# Nanobody mutants against a bacterial glutaredoxin

Target, bacterial glutaredoxin: MIMITIYTKNNCPYCIRAKDLLNKRKLEYKEINISENPELLEEMLEKSQGMKTMPQIFIDEKHIGGCDDLYKYDEDVGFDMK

Starting nanobody binder, numbered sequentially along the chain: EVQLVESGGGVVQPGGSLRLSCAASGFTLSKRDMYWYRQAAGIERELIASILTGGSLNYVDSVKGRFTISRDNSENTMYLQMNSLRAEDTGLYYCATPREEPGSEDFVWGQGTLVTVSS

The predicted pose of the binder on its target:
């Protein structure tokens, strides 16, 4: 089973779009909303090598990128659960 | 050119209902993610509801169960049905959609329609 972490913020259309893809693929994920947990912004920046845009998505601790990158990952690799 | 025009705002009593319209021109509404925002005085705009191209709906907790987003593709119009209105729902309501330009994070916004909930 893969672990997906998505960093989000309030009022974020791309966060909604990214979660929509994960939900359509019936994937579980941990959501970290930095509007509710601003202390975790620094954690996100360290793991994304300074990327400030939202969302930021990680699969098994590997940085995938944002919403467009998640869609590309879905297209190129896909989500095979073991 | 992409344009959005909101209408249907007005003054209602608490517990009342309003239906907002968002008429789109210059694009096919069902082919884009569409959003409703609202803005109370002194507060930044709040995203409250969305309808994605695949038909998925999303609402913030403060309006869930009371507001319903929908669209009529034959009229190229999105709607927001607002029931059980409360004073805190007062504000300027906007529809929005992302511009479909590579690398752009800009949105197309309407001018807004005012909703006032007062006793």
């Amino acid at each position: 089973m893969i672990m997906i972490t998505i960093y989000t913020k309030n009022n974020c259309p791309y966060c909604i779009r990214a979660k929509d893809l994960l939900n359509k693929r019936k994937l579980e994920y941990k959501e970290i909303n930095i509007s509710e947990n601003p202390e975790l912004l620094e954690e996100m920046l360290e793991k994304s090598q300074g990327m400030k845009t939202m969302p930021q998505i990680f699969i098994d601790e590997k940085h995938i990128g944002g919403c467009d990158d998640l869609y590309k990952y879905d297209e190129d690799v896909g989500f095979d659960m073991k | 050119e992409v344009q959005l025009v909101e209408s249907g705002g007005g003054v209602v009593q608490p517990g009342g209902s309003l239906r907002l319209s968002c008429a789109a021109s210059g694009f096919t509404l069902s082919k884009r993610d569409m959003y409703w925002y609202r803005q109370a005085a002194g507060i930044e705009r709040e995203l409250i509801a969305s309808i994605l191209t695949g038909g998925s709906l999303n609402y913030v907790d403060s309006v869930k169960g009371r507001f319903t987003i929908s669209r009529d593709n034959s009229e190229n119009t999105m709607y927001l049905q607002m029931n059980s209105l409360r004073a805190e729902d007062t504000g300027l309501y906007y529809c929005a959609t992302p511009r479909e330009e590579p690398g752009s994070e800009d949105f197309v916004w309407g001018q807004g329609t005012l909703v006032t909930v007062s006793s």

All structures and effects described here come from computer prediction, not measurement.

## 1. Asp33Asn

The swap Asp33Asn, in the binder's CDR1 loop, has a strongly negative predicted effect against the starting design, our first reference. Asp33 forms a salt bridge with target Arg17, whereas the mutant cannot be placed reliably on the target. Asparagine keeps the shape of aspartate but drops its charge, so the charge is probably what matters.

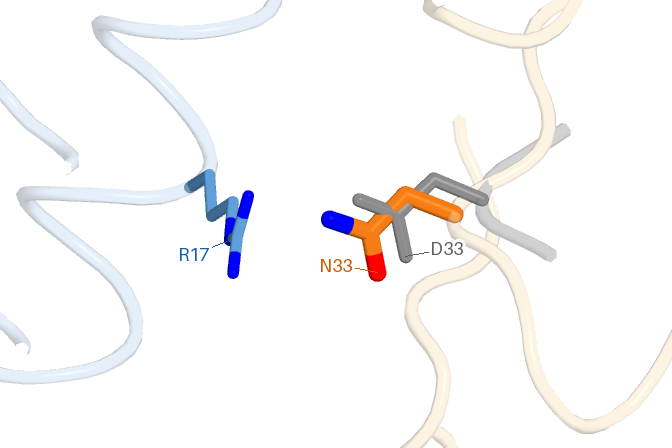
Asp33Asn beside target Arg17, with the old side chain in gray, the new one in orange and the target in blue. Each close-up shows one of several predicted models, with close polar atoms joined by dashes; some don't hold up in repeat predictions, and the text doesn't count them.

## 2. Ser56Lys

For Ser56Lys in CDR2, the predicted effect is strongly negative. Ser56 hydrogen-bonds to target Asp20, on a helix, and with lysine there the binder's position becomes uncertain. Although lysine could pair with an aspartate, it may be too long for this spot, and nearby target Lys19 and Lys24 may repel it.

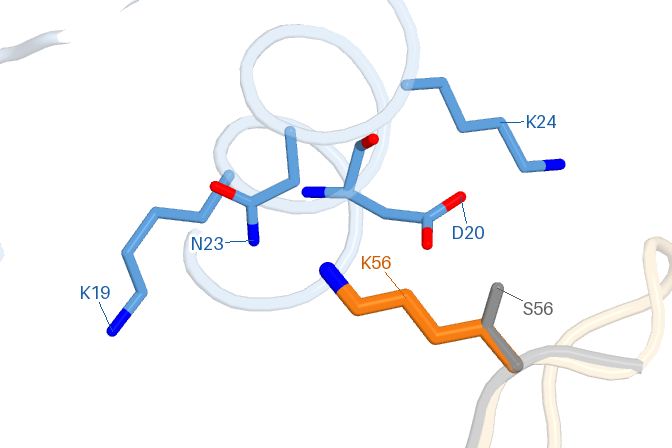
Ser56Lys laid onto the reference pose, with target Lys19, Asp20, Asn23 and Lys24.

## 3. Asn58Leu and Glu105Thr

Combining Asn58Leu in CDR2 with Glu105Thr in CDR3 gives a negative predicted effect, and the start remains the reference. Asn58 rests against target Ile16, while Glu105 only grazes target Tyr14 and Thr53. Leucine might seem a natural partner for isoleucine, but the mutant yields no dependable complex, and neither swap can be blamed alone.

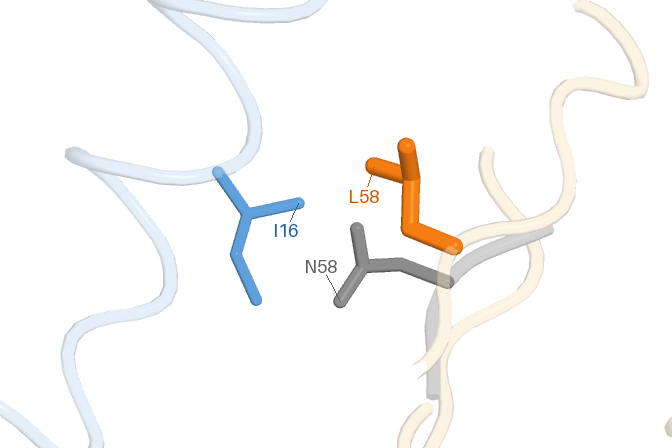
Asn58Leu next to target Ile16.

## 4. Gly54Asn and Glu105Gln

Combining Gly54Asn in CDR2 with Glu105Gln in CDR3 has a positive predicted effect, and this mutant becomes the reference. Where Gly54 merely brushes target Lys24, Asn54 hydrogen-bonds to target Asp20, and binder Ser56 gains a hydrogen bond to that same Lys24. Gln105 lies against target Tyr14, which the glutamate hardly reaches.

An amide can donate a hydrogen bond to a carboxylate, and it is easier than a charged group to bury beside a ring. Either swap could therefore help, though their shares cannot be separated.

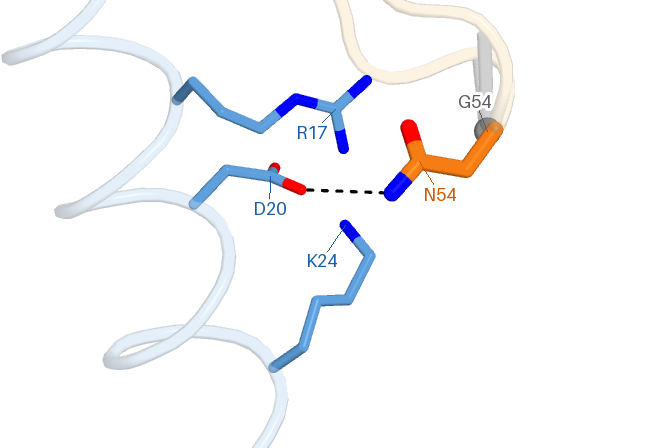
Gly54Asn with target Arg17, Asp20 and Lys24.

## 5. Glu100Gly

The predicted effect of Glu100Gly in CDR3 is positive, so the swap joins the reference. Neither residue keeps a steady contact with the target, and the changes appear further along the loop. Binder Ser104 gains a backbone hydrogen bond to target Tyr14, and binder Phe107 settles against that ring as Gln105 loses its packing there. Glycine's flexibility may let the loop rearrange, although removing a charge could also contribute.

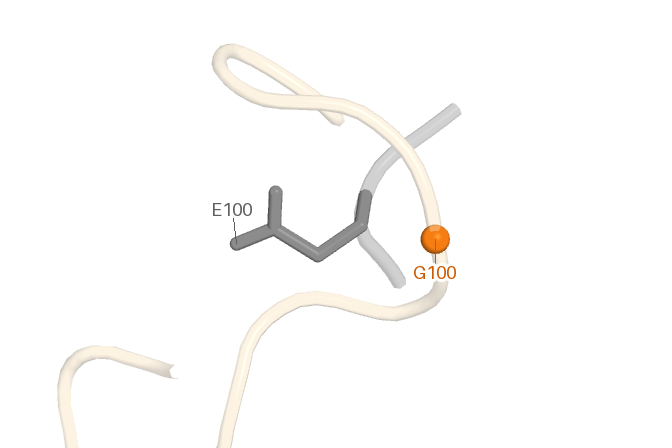
Glu100Gly, with no target residue near enough to be drawn.

## 6. Leu52Ile and Gln105Asn

Together, Leu52Ile in CDR2 and Gln105Asn in CDR3 have a strongly negative predicted effect. In the reference, Leu52 lies across target Ile16, Arg17 and Asp20, while Gln105 only skims target Tyr14. The mutant has no trustworthy modelled position. Its broader contact makes Leu52 the likelier source of the loss, but this pair cannot establish that.

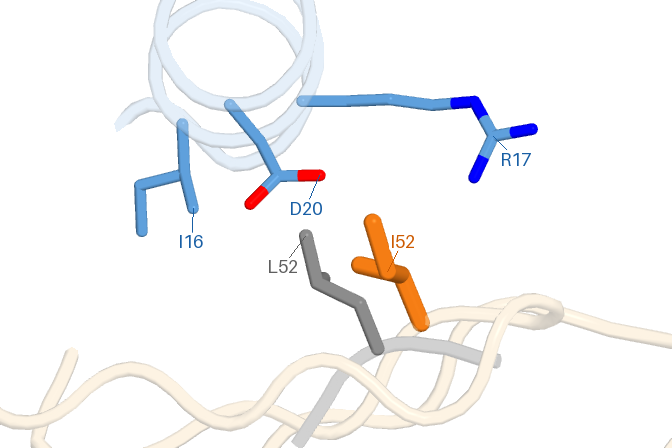
Leu52Ile with target Ile16, Arg17 and Asp20.

## 7. Thr53Ile and Gly103Arg

With Thr53Ile in CDR2 and Gly103Arg in CDR3, the predicted effect is negative. Thr53 hydrogen-bonds to target Arg17 and Gly103 lightly touches target Tyr14 and Asp68, but neither replacement holds a lasting contact. Binder Leu52 also loses its packing against target Arg17, as does binder Phe107 against target Tyr14. Isoleucine lacks threonine's hydroxyl and arginine forms no salt bridge with Asp68, so either swap may be costly.

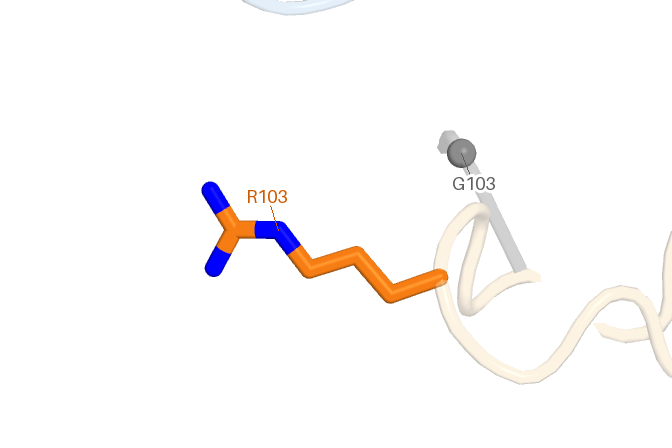
Gly103Arg with the reference binder laid onto the new pose, and no target residue close enough to draw.

## 8. Leu52Asn and Ser104Glu

A strongly negative predicted effect follows from Leu52Asn in CDR2 with Ser104Glu in CDR3. The reference has Leu52 against the target helix and Ser104 in a backbone hydrogen bond with target Tyr14, while the mutant's placement is unresolved. Small, polar asparagine is plausibly a poor substitute beside target Ile16, though the added glutamate may matter too.

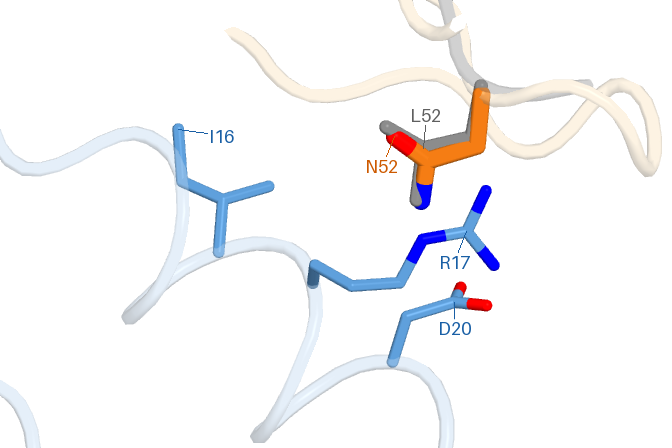
Leu52Asn laid onto the reference pose, with target Ile16, Arg17 and Asp20.

## 9. Asn54Ser

Asn54Ser in CDR2 has a negative predicted effect. Serine keeps the hydrogen bond to target Asp20, yet target Arg17 loses both its packing with binder Leu52 and its hydrogen bond with binder Thr53. Perhaps the loop shifts to let the shorter side chain reach, preserving its own bond at its neighbors' expense.

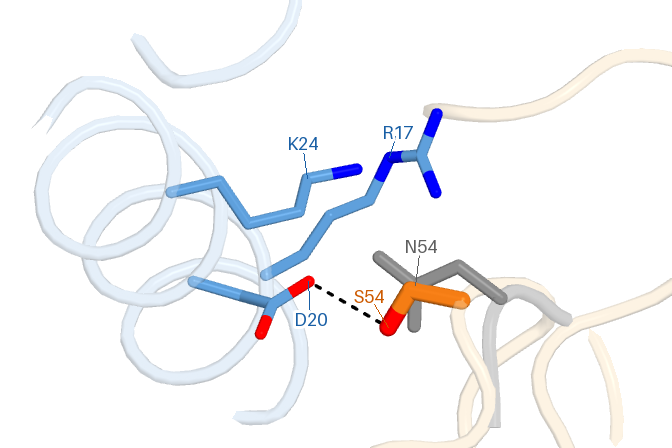
Asn54Ser with target Arg17, Asp20 and Lys24.

## 10. Gly103Ser

For Gly103Ser in CDR3, the predicted effect is negative. Serine turns a glancing contact with target Asp68 into a hydrogen bond, but binder Phe107 no longer packs against target Tyr14. That packing also disappears in the mutant carrying Arg103, which suggests that glycine permits a loop shape that other residues disturb. An added hydrogen bond need not be a net gain.

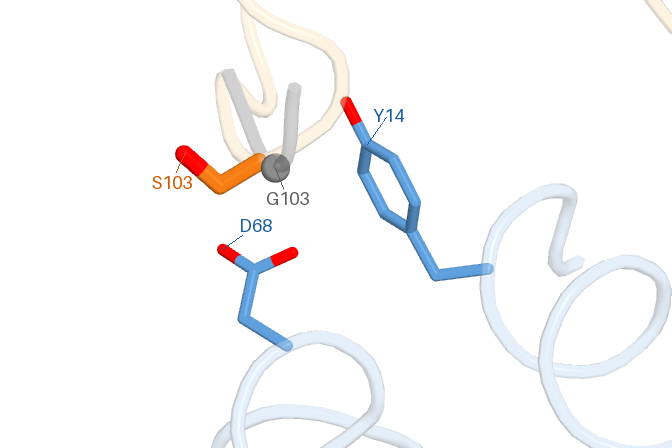
Gly103Ser with target Tyr14 and Asp68.

## 11. Ser56His

The CDR2 swap Ser56His gives a negative predicted effect. Ser56 hydrogen-bonds to target Asp20 and Lys24, whereas histidine bonds to and leans on Asp20 but loses the link to Lys24. Taken with the lysine mutant, this suggests that a small hydroxyl fits between these opposite charges better than a bulky group.

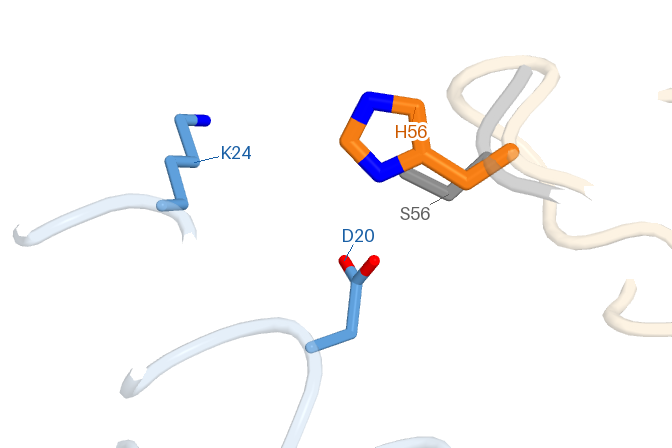
Ser56His with target Asp20 and Lys24.

## 12. Asn54Lys

Also in CDR2, Asn54Lys has a strongly negative predicted effect. The hydrogen bond to target Asp20 gives way to a faint contact with target Lys24. Because Asp20 is flanked on its helix by Arg17 and Lys24, a long, positive side chain probably meets more repulsion than attraction.

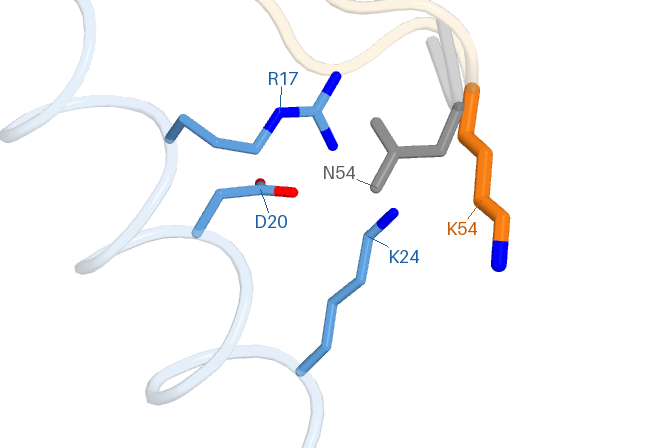
Asn54Lys with target Arg17, Asp20 and Lys24.

## 13. Leu52Glu and Pro98Phe

The predicted effect is strongly negative when Leu52Glu in CDR2 accompanies Pro98Phe in CDR3. Leu52 covers part of the target helix and Pro98 sits against target Tyr14, but no reliable arrangement emerges for the mutant. Glutamate would bring a like charge close to target Asp20, and phenylalanine would add bulk while removing proline's backbone restraint. Either could explain the result.

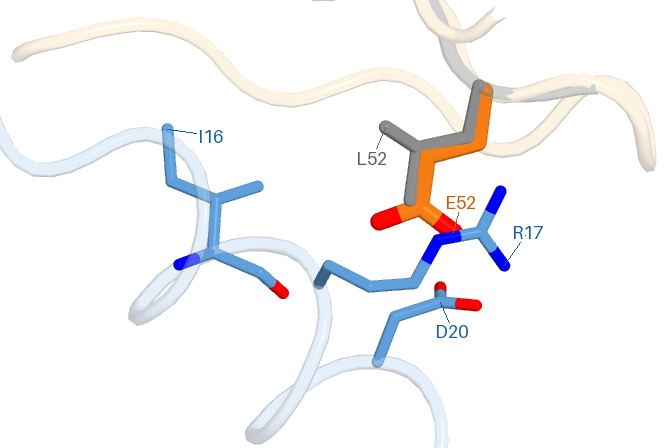
Leu52Glu laid onto the reference pose, with target Ile16, Arg17 and Asp20.

## 14. Leu52Ile

On its own, Leu52Ile in CDR2 has a strongly negative predicted effect. Leucine's fit against target Ile16, Arg17 and Asp20 gives way to an uncertain complex, so this swap could by itself account for mutant 6. Isoleucine matches leucine in size and is similarly hydrophobic, but it branches nearer the backbone, which points to shape as the requirement.

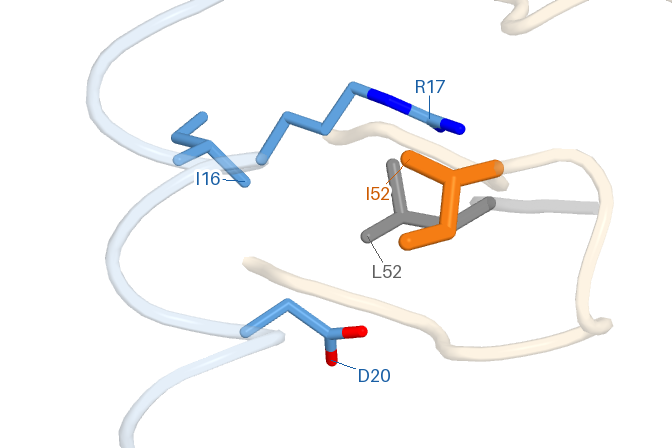
Leu52Ile beside target Ile16, Arg17 and Asp20.

## 15. Asp33Glu

For Asp33Glu in CDR1, the predicted effect is strongly negative. Glutamate retains the charge that Asp33 uses to pair with target Arg17, yet the mutant cannot be positioned with confidence. Read alongside Asp33Asn, this implies that the salt bridge needs both the negative charge and aspartate's short reach.

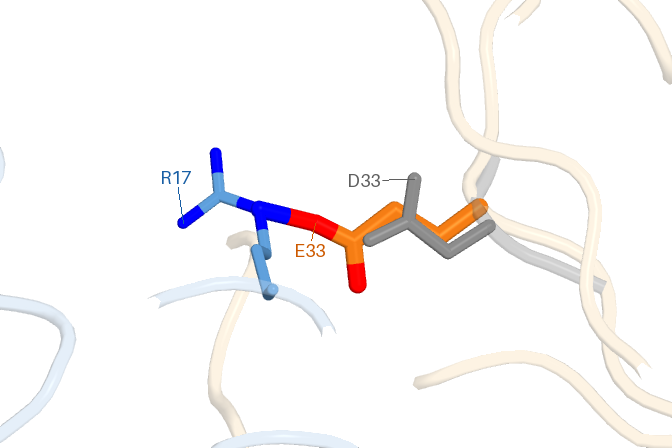
Asp33Glu beside target Arg17.

## 16. Phe107Leu

Phe107Leu in CDR3 has a positive predicted effect and is carried into the reference. Phenylalanine contacts target Pro13 and Tyr14, while leucine keeps only Pro13. Binder Gln105 now packs against Tyr14 and hydrogen-bonds to the backbone of target Met54, and binder Tyr37, in the framework, bonds to the backbone of target Asn11. Binder Ser104 loses its backbone bond to Tyr14. The smaller hydrophobic side chain may leave room for its neighbors to settle more favorably.

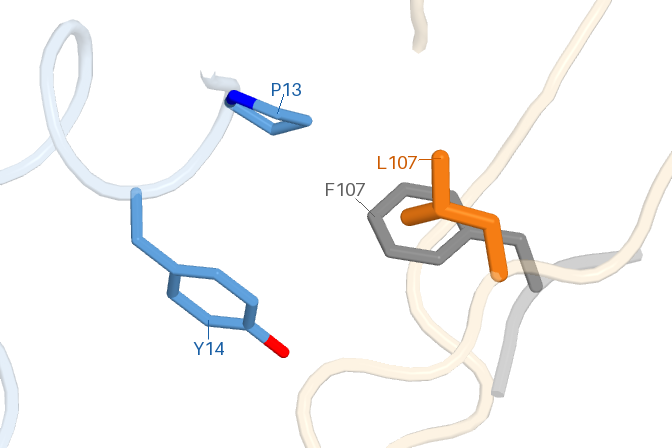
Phe107Leu with target Pro13 and Tyr14.

## 17. Leu52Ile

Made in the reference that now carries Leu107, the CDR2 swap Leu52Ile has a negative predicted effect. Isoleucine keeps leucine's packing against target Asp20 but not against Ile16 or Arg17. Binder Thr53 loses its hydrogen bond to Arg17, although binder Asp33 gains packing there. The penalty is milder than before, possibly because the rest of the interface holds better, but leucine's shape still appears preferred.

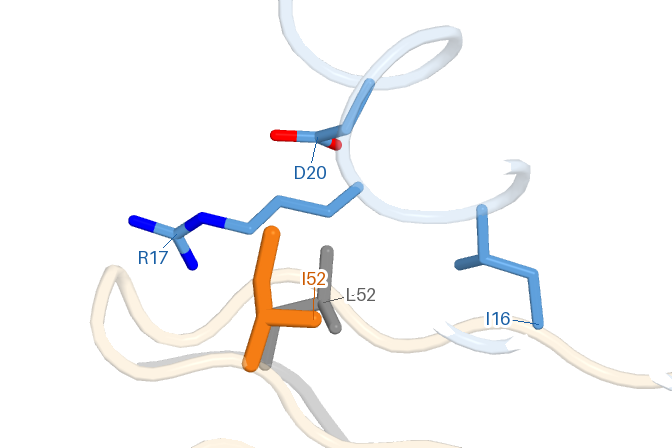
Leu52Ile near target Ile16, Arg17 and Asp20.

## The final design and what the target wants

Mutant 16 is the best overall, carrying Gly54Asn, Glu100Gly, Glu105Gln and Phe107Leu. Their combined predicted effect relative to the start is strongly positive, and the modelled interface is moderately confident.

Final binder: EVQLVESGGGVVQPGGSLRLSCAASGFTLSKRDMYWYRQAAGIERELIASILTNGSLNYVDSVKGRFTISRDNSENTMYLQMNSLRAEDTGLYYCATPRGEPGSQDLVWGQGTLVTVSS

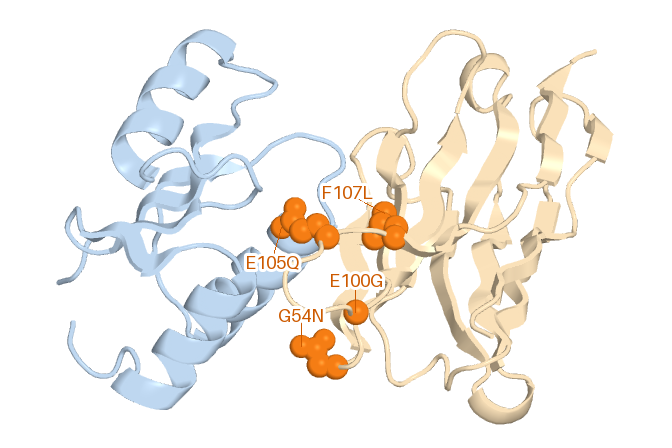
The final complex, with the target in pale blue, the binder in pale orange and the side chains that differ from the start as orange spheres.

Along the target helix bearing Ile16, Arg17, Asp20 and Lys24, the predictions favor a precise fit. On the binder, this means a short acid at position 33, leucine at 52, and compact hydrogen-bonding residues around it: Thr53, Asn54 and Ser56.

Around target Asn11, Pro13 and Tyr14, the modelled interface draws on binder Tyr35, Tyr37, Glu44, Arg45 and Leu47, none of which is varied here. In CDR3, the predictions favor glycine at 100 and 103 and leucine over phenylalanine at 107. Binder Pro98 and Gln105 cover target Tyr14, and binder Asn58 meets target Ile16, though these positions are changed only in paired swaps.

The predictions argue against lysine at binder positions 54 and 56, a shorter side chain at 54 and extra bulk at 56. They also disfavor even conservative replacements of binder Asp33 and Leu52, where similar chemistry does not appear to make up for a different charge, length or shape.